# Editing an antibody against a Lokiarchaeota reverse transcriptase-like protein

The target is a reverse transcriptase-like protein from Candidatus Lokiarchaeota archaeon, possibly one domain of it: MVEPLKIYIDGASRGNPGPASCAYLIQKDGKIIKKEARFLGKKTNNEAEYHGIIMALTRAKKYTNDIVYLHSDSQLAIRQLKGEYKVRAANLRMLFNRVKNLLENFENYKLFHLNRDDEFIKICDKMCNDTLDSQGF

The starting antibody Fv, numbered sequentially along each chain: VH: EVKLLESGGGLVQPGGSQKLSCAASGFTVKDSDMSWVRQAPGKGLEWIGEILNKRGKANYTPSLKDKFIISRDNAKNTLYLQMSKVRSEDTALYYCARETVYGLGYWGQGTTLTVSS VL: DIVMTQAAFSNPVTLGTSASISCRSSKSLSYLNGFSYLYWYLQKPGQSPQLLIYQTSNRASGVPDRFSSSGSGTDFTLRISRVEAEDVGVYYCAQFSRLRYTFGGGTKLEIK

Modelled complex:
Amino acid sequence: MVEPLKIYIDGASRGNPGPASCAYLIQKDGKIIKKEARFLGKKTNNEAEYHGIIMALTRAKKYTNDIVYLHSDSQLAIRQLKGEYKVRAANLRMLFNRVKNLLENFENYKLFHLNRDDEFIKICDKMCNDTLDSQGF
Amino acid sequence: EVKLLESGGGLVQPGGSQKLSCAASGFTVKDSDMSWVRQAPGKGLEWIGEILNKRGKANYTPSLKDKFIISRDNAKNTLYLQMSKVRSEDTALYYCARETVYGLGYWGQGTTLTVSS
Amino acid sequence: DIVMTQAAFSNPVTLGTSASISCRSSKSLSYLNGFSYLYWYLQKPGQSPQLLIYQTSNRASGVPDRFSSSGSGTDFTLRISRVEAEDVGVYYCAQFSRLRYTFGGGTKLEIK
Repeated sequence: MVEPLKIYIDGASRGNPGPASCAYLIQKDGKIIKKEARFLGKKTNNEAEYHGIIMALTRAKKYTNDIVYLHSDSQLAIRQLKGEYKVRAANLRMLFNRVKNLLENFENYKLFHLNRDDEFIKICDKMCNDTLDSQGF
Repeated sequence: EVKLLESGGGLVQPGGSQKLSCAASGFTVKDSDMSWVRQAPGKGLEWIGEILNKRGKANYTPSLKDKFIISRDNAKNTLYLQMSKVRSEDTALYYCARETVYGLGYWGQGTTLTVSS
Repeated sequence: DIVMTQAAFSNPVTLGTSASISCRSSKSLSYLNGFSYLYWYLQKPGQSPQLLIYQTSNRASGVPDRFSSSGSGTDFTLRISRVEAEDVGVYYCAQFSRLRYTFGGGTKLEIK
């Protein structure tokens, strides 16, 4: 059976909006195969989370066309992507639509909410904070 | 308010075909992952399969995939379960369910299919 | 194929005491980070199933805090402190893997 590509996301903002960053971690076959973080400039927490998802799914295309499991500690983002919440803000709707389009690159995908104390979510959180620290924020 | 109402059960002859419906309100079926689950009399729950949001791809319990087809009509906001070549062991209460962030969070009351001998 | 195994009956419990319900999988459900896609459902008499626990230990919305769950690998446990009459029903564990859910056979909670 095909092993899913497991993706873990975090977005951070110091202020809402404020200096923001996003990070992802990709795990496959029991190994972390990619980690990346990016400074985003001034963004809200929700925007940062969506940018993290976009960055991760864009990278994931290089590893698989098949199964992706996406994990985020943002209940809002996951519930919006699962159709439980409406996306009202225009800027979030643009990011939401980019995520929905990127998900179509994969044969199957599932979306999961995880608690902040998840080991991999904590790694992404640290990468976000390190990125902000490196920018002097 | 989220509501799911299954219909289309009843009596079916062995070898026959049947199509069950699940009318949804309070949310949009095409934006949700939707499942069918059955429960034979006196037995436990058996997940049949799901149809994924927007894309409409269906996934099934492997032993059941040749028996069932899950589909939807987005204009009617309705989920379907098509079954063929029914046998006595297909007698069950059939539920539709909506997947939320928590799992299968909303369930209908079910519709009973009875396969006569 | 993953098989989820539960005993058909719990030991009968007195109202106000604690109950435990076990669930075993035929294969480990734990991921590298210790995470498992493991769920618990309650089906009260004459009712549709309702979600109690998601992802091993998280209570669903509206579920009282006297319900708790833990486990890893192949062994998972639902605990009910101070059992109430409304807790009567059949408890199902379920796992998600390979793009599908698999339910256990269900455990009937009895009060005596």

All structures and binding effects here are computed predictions, not measurements.

## 1. Heavy D31→Y

If heavy D31→Y is made, the antibody is predicted to bind the target worse. In the template, the best design so far, this CDR-H1 aspartate only grazes target K82 and G83. The tyrosine candidate has no reliable pose, so its contacts cannot explain the decline. A bulky ring may fit poorly here, or the negative charge may be missed. The template stays.

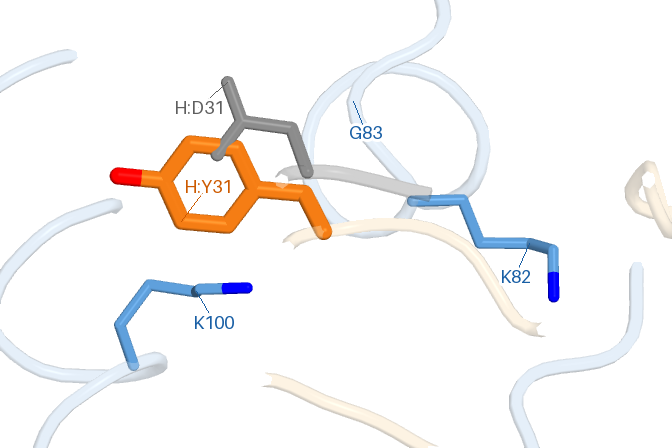
Heavy D31→Y near target K82, G83 and K100, with the old side chain gray, the new one orange and target residues blue. Only one of the repeated predictions is pictured each time, with dashes for its possible hydrogen bonds; some don't hold up in repeat predictions, and the text doesn't count them.

## 2. Heavy R55→S

The heavy R55→S candidate is classed as affinity-reducing in the prediction. In CDR-H2, the arginine forms a salt bridge with target E104, hydrogen-bonds to the backbone of F106 and rests against E107. The serine form cannot be placed with confidence, but a short, neutral side chain probably lacks the reach and charge this acidic patch favors. We keep R55.

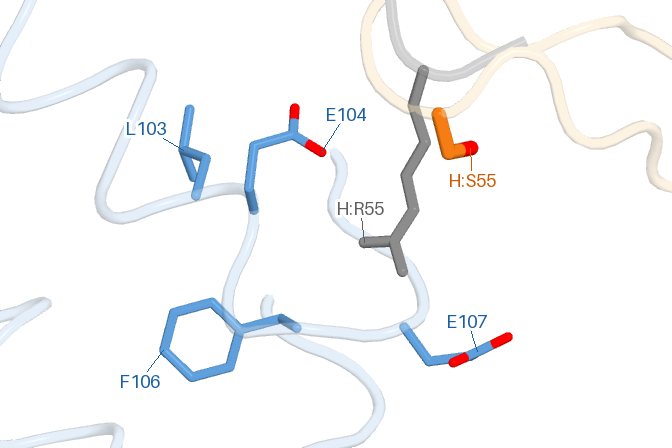
Heavy R55→S, laid onto the template's pose, with target L103, E104, F106 and E107.

## 3. Heavy D33→N

If heavy D33→N is introduced, binding is expected to weaken sharply. This CDR-H1 aspartate pairs with target K110, and the candidate yields no trustworthy pose. Asparagine has nearly the same shape but no charge, so it plausibly gives up the salt bridge while offering nothing in return. The edit is dropped.

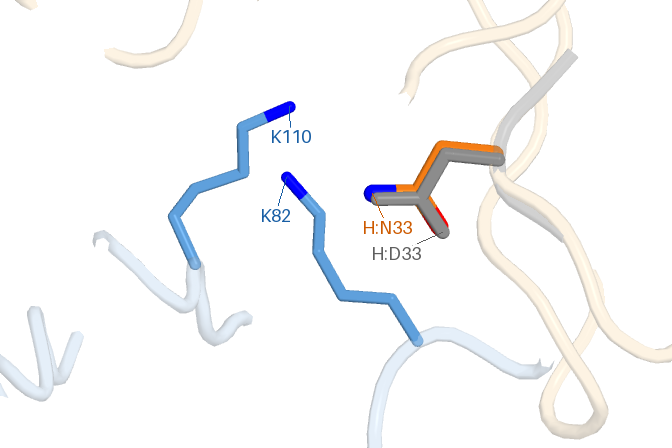
Heavy D33→N beside target K82 and K110.

## 4. Light N33→F

The light N33→F substitution is predicted to be roughly neutral for affinity. In CDR-L1, the asparagine hydrogen-bonds to target D118 and lies against F120, whereas phenylalanine leans on E119.

Elsewhere, light R98 gains a salt bridge with target E3, light Y31 loses contact with target K6, and heavy K54 no longer sits close to the like-charged target K100. These gains and losses may cancel. The template is unchanged.

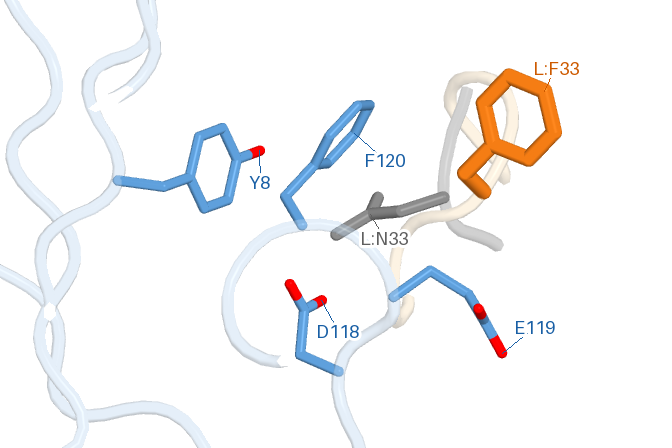
Light N33→F with target Y8, D118, E119 and F120.

## 5. Heavy D31→E

Against the target, the heavy D31→E form is predicted to perform on a par with the template. Glutamate keeps the charge and adds one methylene, brushing target K100 as well as K82 and G83 without engaging any firmly. Both acids are tolerated where tyrosine is not, though we cannot separate the effect of charge from that of bulk. D31 stays.

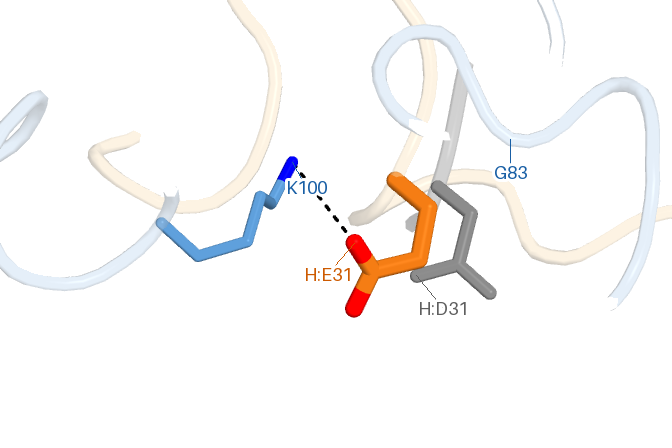
Heavy D31→E near target G83 and K100.

## 6. Light L32→G

Here is how the light L32→G candidate fares: its modelled binding is about the same. The CDR-L1 leucine sits against target F120, while glycine, with no side chain, makes only a glancing contact with E119. A hydrophobic contact can look useful and still be dispensable, as this one appears to be. The template keeps leucine.

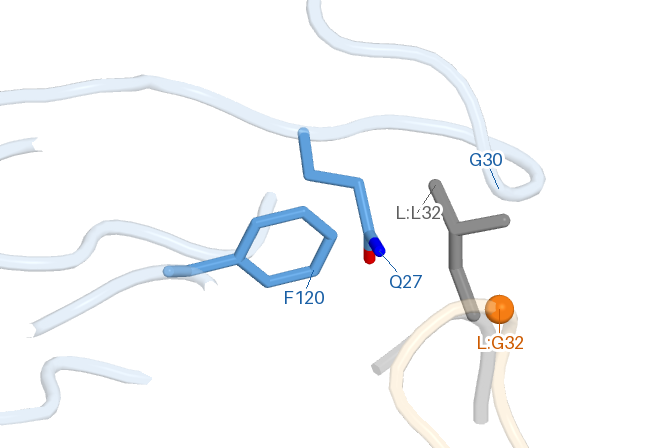
Light L32→G with target Q27, G30 and F120.

## 7. Heavy N53→K

If heavy N53→K is made, the antibody is predicted to bind far worse. The CDR-H2 asparagine hydrogen-bonds to target Y109, and the lysine candidate settles into no dependable pose. A long, positive side chain may be crowded here or repelled by nearby target K100, so the result need not mean that the hydrogen bond matters. The edit is discarded.

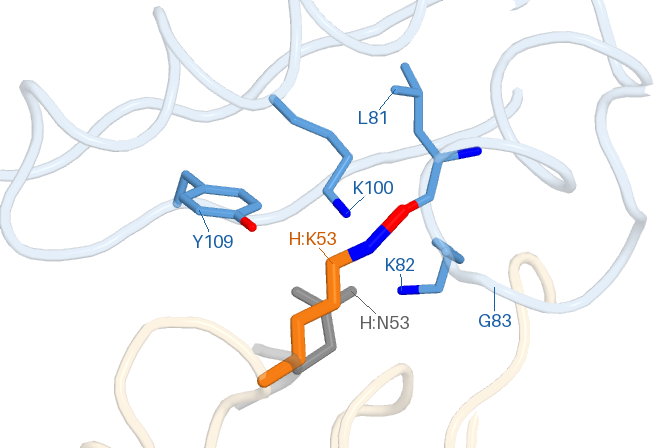
Heavy N53→K with target L81, K82, G83, K100 and Y109.

## 8. Heavy V101→I

The prediction classes heavy V101→I as affinity-enhancing. This CDR-H3 valine nestles against target I78, R79 and H113, and its backbone hydrogen-bonds to E84. Isoleucine retains all of that and also reaches Q75. Alongside, heavy Y102 gains a hydrogen bond to target R79, and heavy K54 is no longer close to target K100.

Isoleucine is branched like valine but one carbon larger, so it likely fills spare room without disturbing the backbone. This candidate becomes the template.

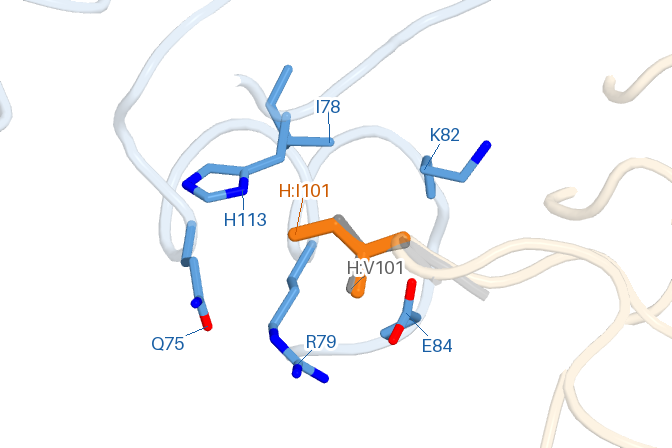
Heavy V101→I among target Q75, I78, R79, K82, E84 and H113.

## 9. Light Y54→F

If light Y54→F is introduced, predicted binding stays about the same. This framework tyrosine only skims target H113, and phenylalanine makes no consistent contact with the target. The edit removes just a hydroxyl, which seems to contribute little. It is not carried forward.

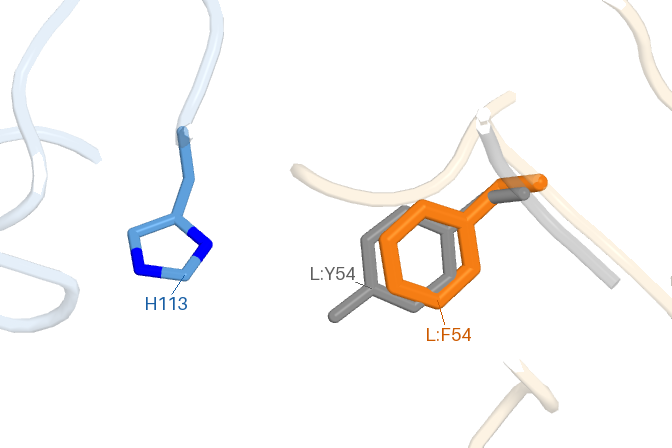
Light Y54→F near target H113.

## 10. Heavy N53→P

The heavy N53→P substitution enhances predicted affinity. Proline gives up the hydrogen bond to target Y109 and touches Y109 and K100 only lightly, so direct contacts do not explain the gain. Its ring restricts the backbone and may hold CDR-H2 in a favorable shape.

Read with candidate 7, this suggests that the hydrogen bond is expendable and that lysine's trouble is its length or charge. P53 joins I101 in the template.

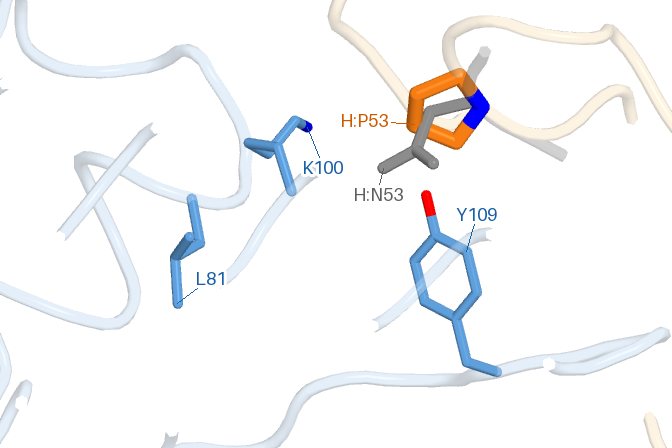
Heavy N53→P with target L81, K100 and Y109.

## 11. Heavy D33→F

Against the target, the heavy D33→F form is predicted to perform far better than the template. The aspartate at this stage forms salt bridges with both target K82 and K110. Phenylalanine trades them for packing against K82, Y109, K110 and L111.

Its neighbors gain too: heavy L52 meets target Y109, heavy E99 presses against target K82, and the heavy T100 backbone hydrogen-bonds to that same lysine. Heavy R55 loses a hydrogen bond to the backbone of target E104.

Why might removing the charge hurt in candidate 3 and help here? Lysine has a long hydrocarbon stem beneath its charged tip. A ring can cover such stems and the adjacent hydrophobic surface, while heavy E50 and E99 still pair with the tips. Asparagine probably supplies neither charge nor comparable packing, although it was tested on an earlier template. F33 is adopted.

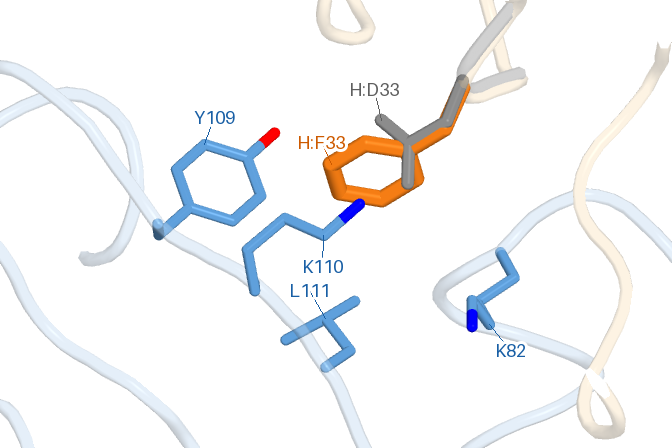
Heavy D33→F with target K82, Y109, K110 and L111.

## 12. Light L32→F

As for the light L32→F candidate, it is expected to bind about as well as the template. Phenylalanine keeps leucine's contact with target F120 and adds one with G30. The extra surface brings no evident benefit, consistent with a position that contributes little. Leucine remains.

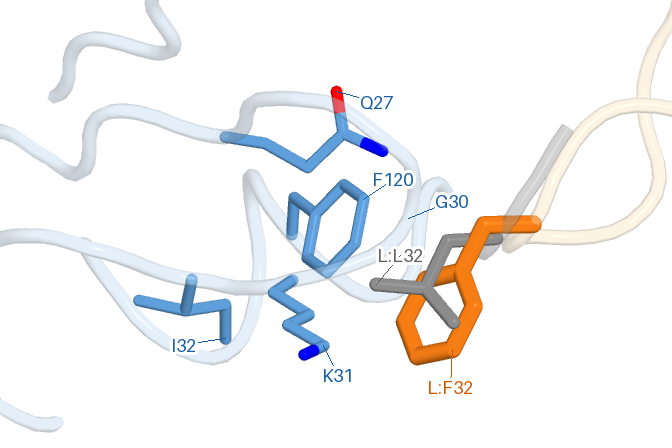
Light L32→F with target Q27, G30, K31, I32 and F120.

## 13. Light L32→G

If light L32→G is made on the current template, the antibody is predicted to bind about equally well. As in candidate 6, contact with target F120 gives way to a faint touch on E119. With glycine, leucine and phenylalanine all comparable, side-chain size seems to matter little here. The template stands.

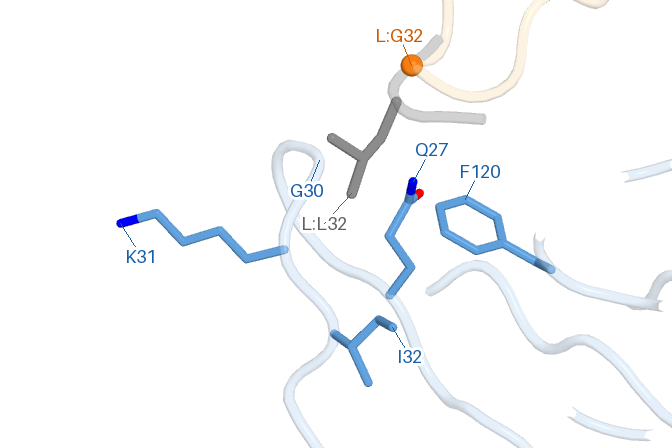
Light L32→G with target Q27, G30, K31, I32 and F120.

## 14. Light Y31→F

Light Y31→F is classed as affinity-neutral in the prediction. Either ring at this CDR-L1 position lies against target K6, which suggests that the contact does not need the hydroxyl. Tyrosine is retained.

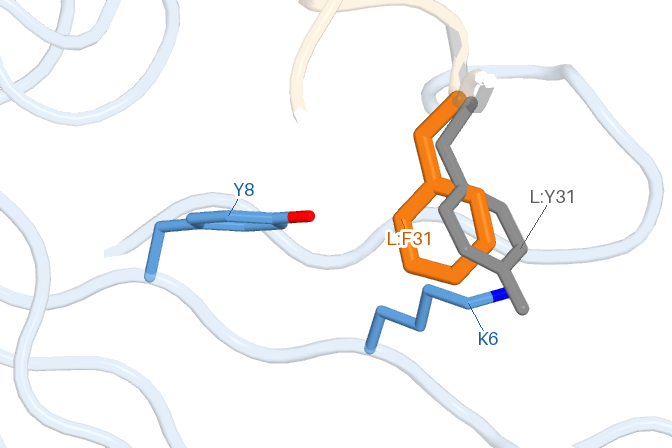
Light Y31→F beside target K6 and Y8.

## What this target wants from a binder

The best design is candidate 11, carrying heavy D33→F + N53→P + V101→I. It has a confidently modelled interface and is predicted to bind far better than the starting antibody.

Its sequence: VH: EVKLLESGGGLVQPGGSQKLSCAASGFTVKDSFMSWVRQAPGKGLEWIGEILPKRGKANYTPSLKDKFIISRDNAKNTLYLQMSKVRSEDTALYYCARETIYGLGYWGQGTTLTVSS VL: DIVMTQAAFSNPVTLGTSASISCRSSKSLSYLNGFSYLYWYLQKPGQSPQLLIYQTSNRASGVPDRFSSSGSGTDFTLRISRVEAEDVGVYYCAQFSRLRYTFGGGTKLEIK

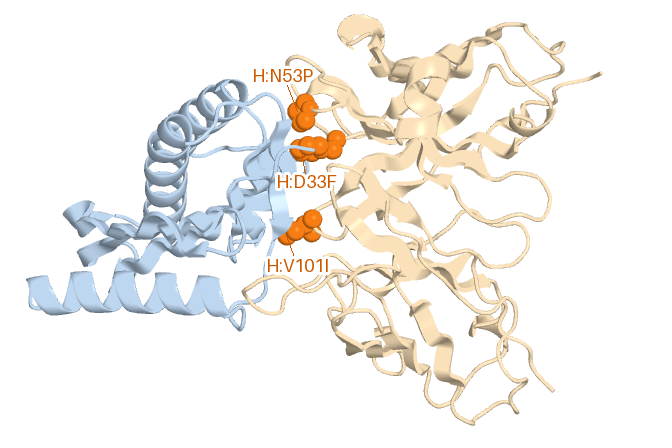
The whole final complex, with the target pale blue, the antibody pale orange and side chains that differ from the start as orange spheres.

The predictions favor an aromatic ring at heavy 33, against target K82 and Y109 to L111, with the acids heavy E50 and E99 supplying salt bridges to the lysines. They also favor isoleucine at heavy 101, against the target's Q75, I78 and R79, proline at heavy 53, and the long, positive heavy R55 beside target E104 and E107.

On the light chain, Y37 and F96 lay aromatic rings on target Y69 and F112, though no edit tests their importance. Light 31, 32, 33 and 54 tolerate the edits tried without predicted gain.

The choices to avoid, by these predictions, are all on the heavy chain: tyrosine at 31, serine at 55 and, most of all, asparagine at 33 and lysine at 53.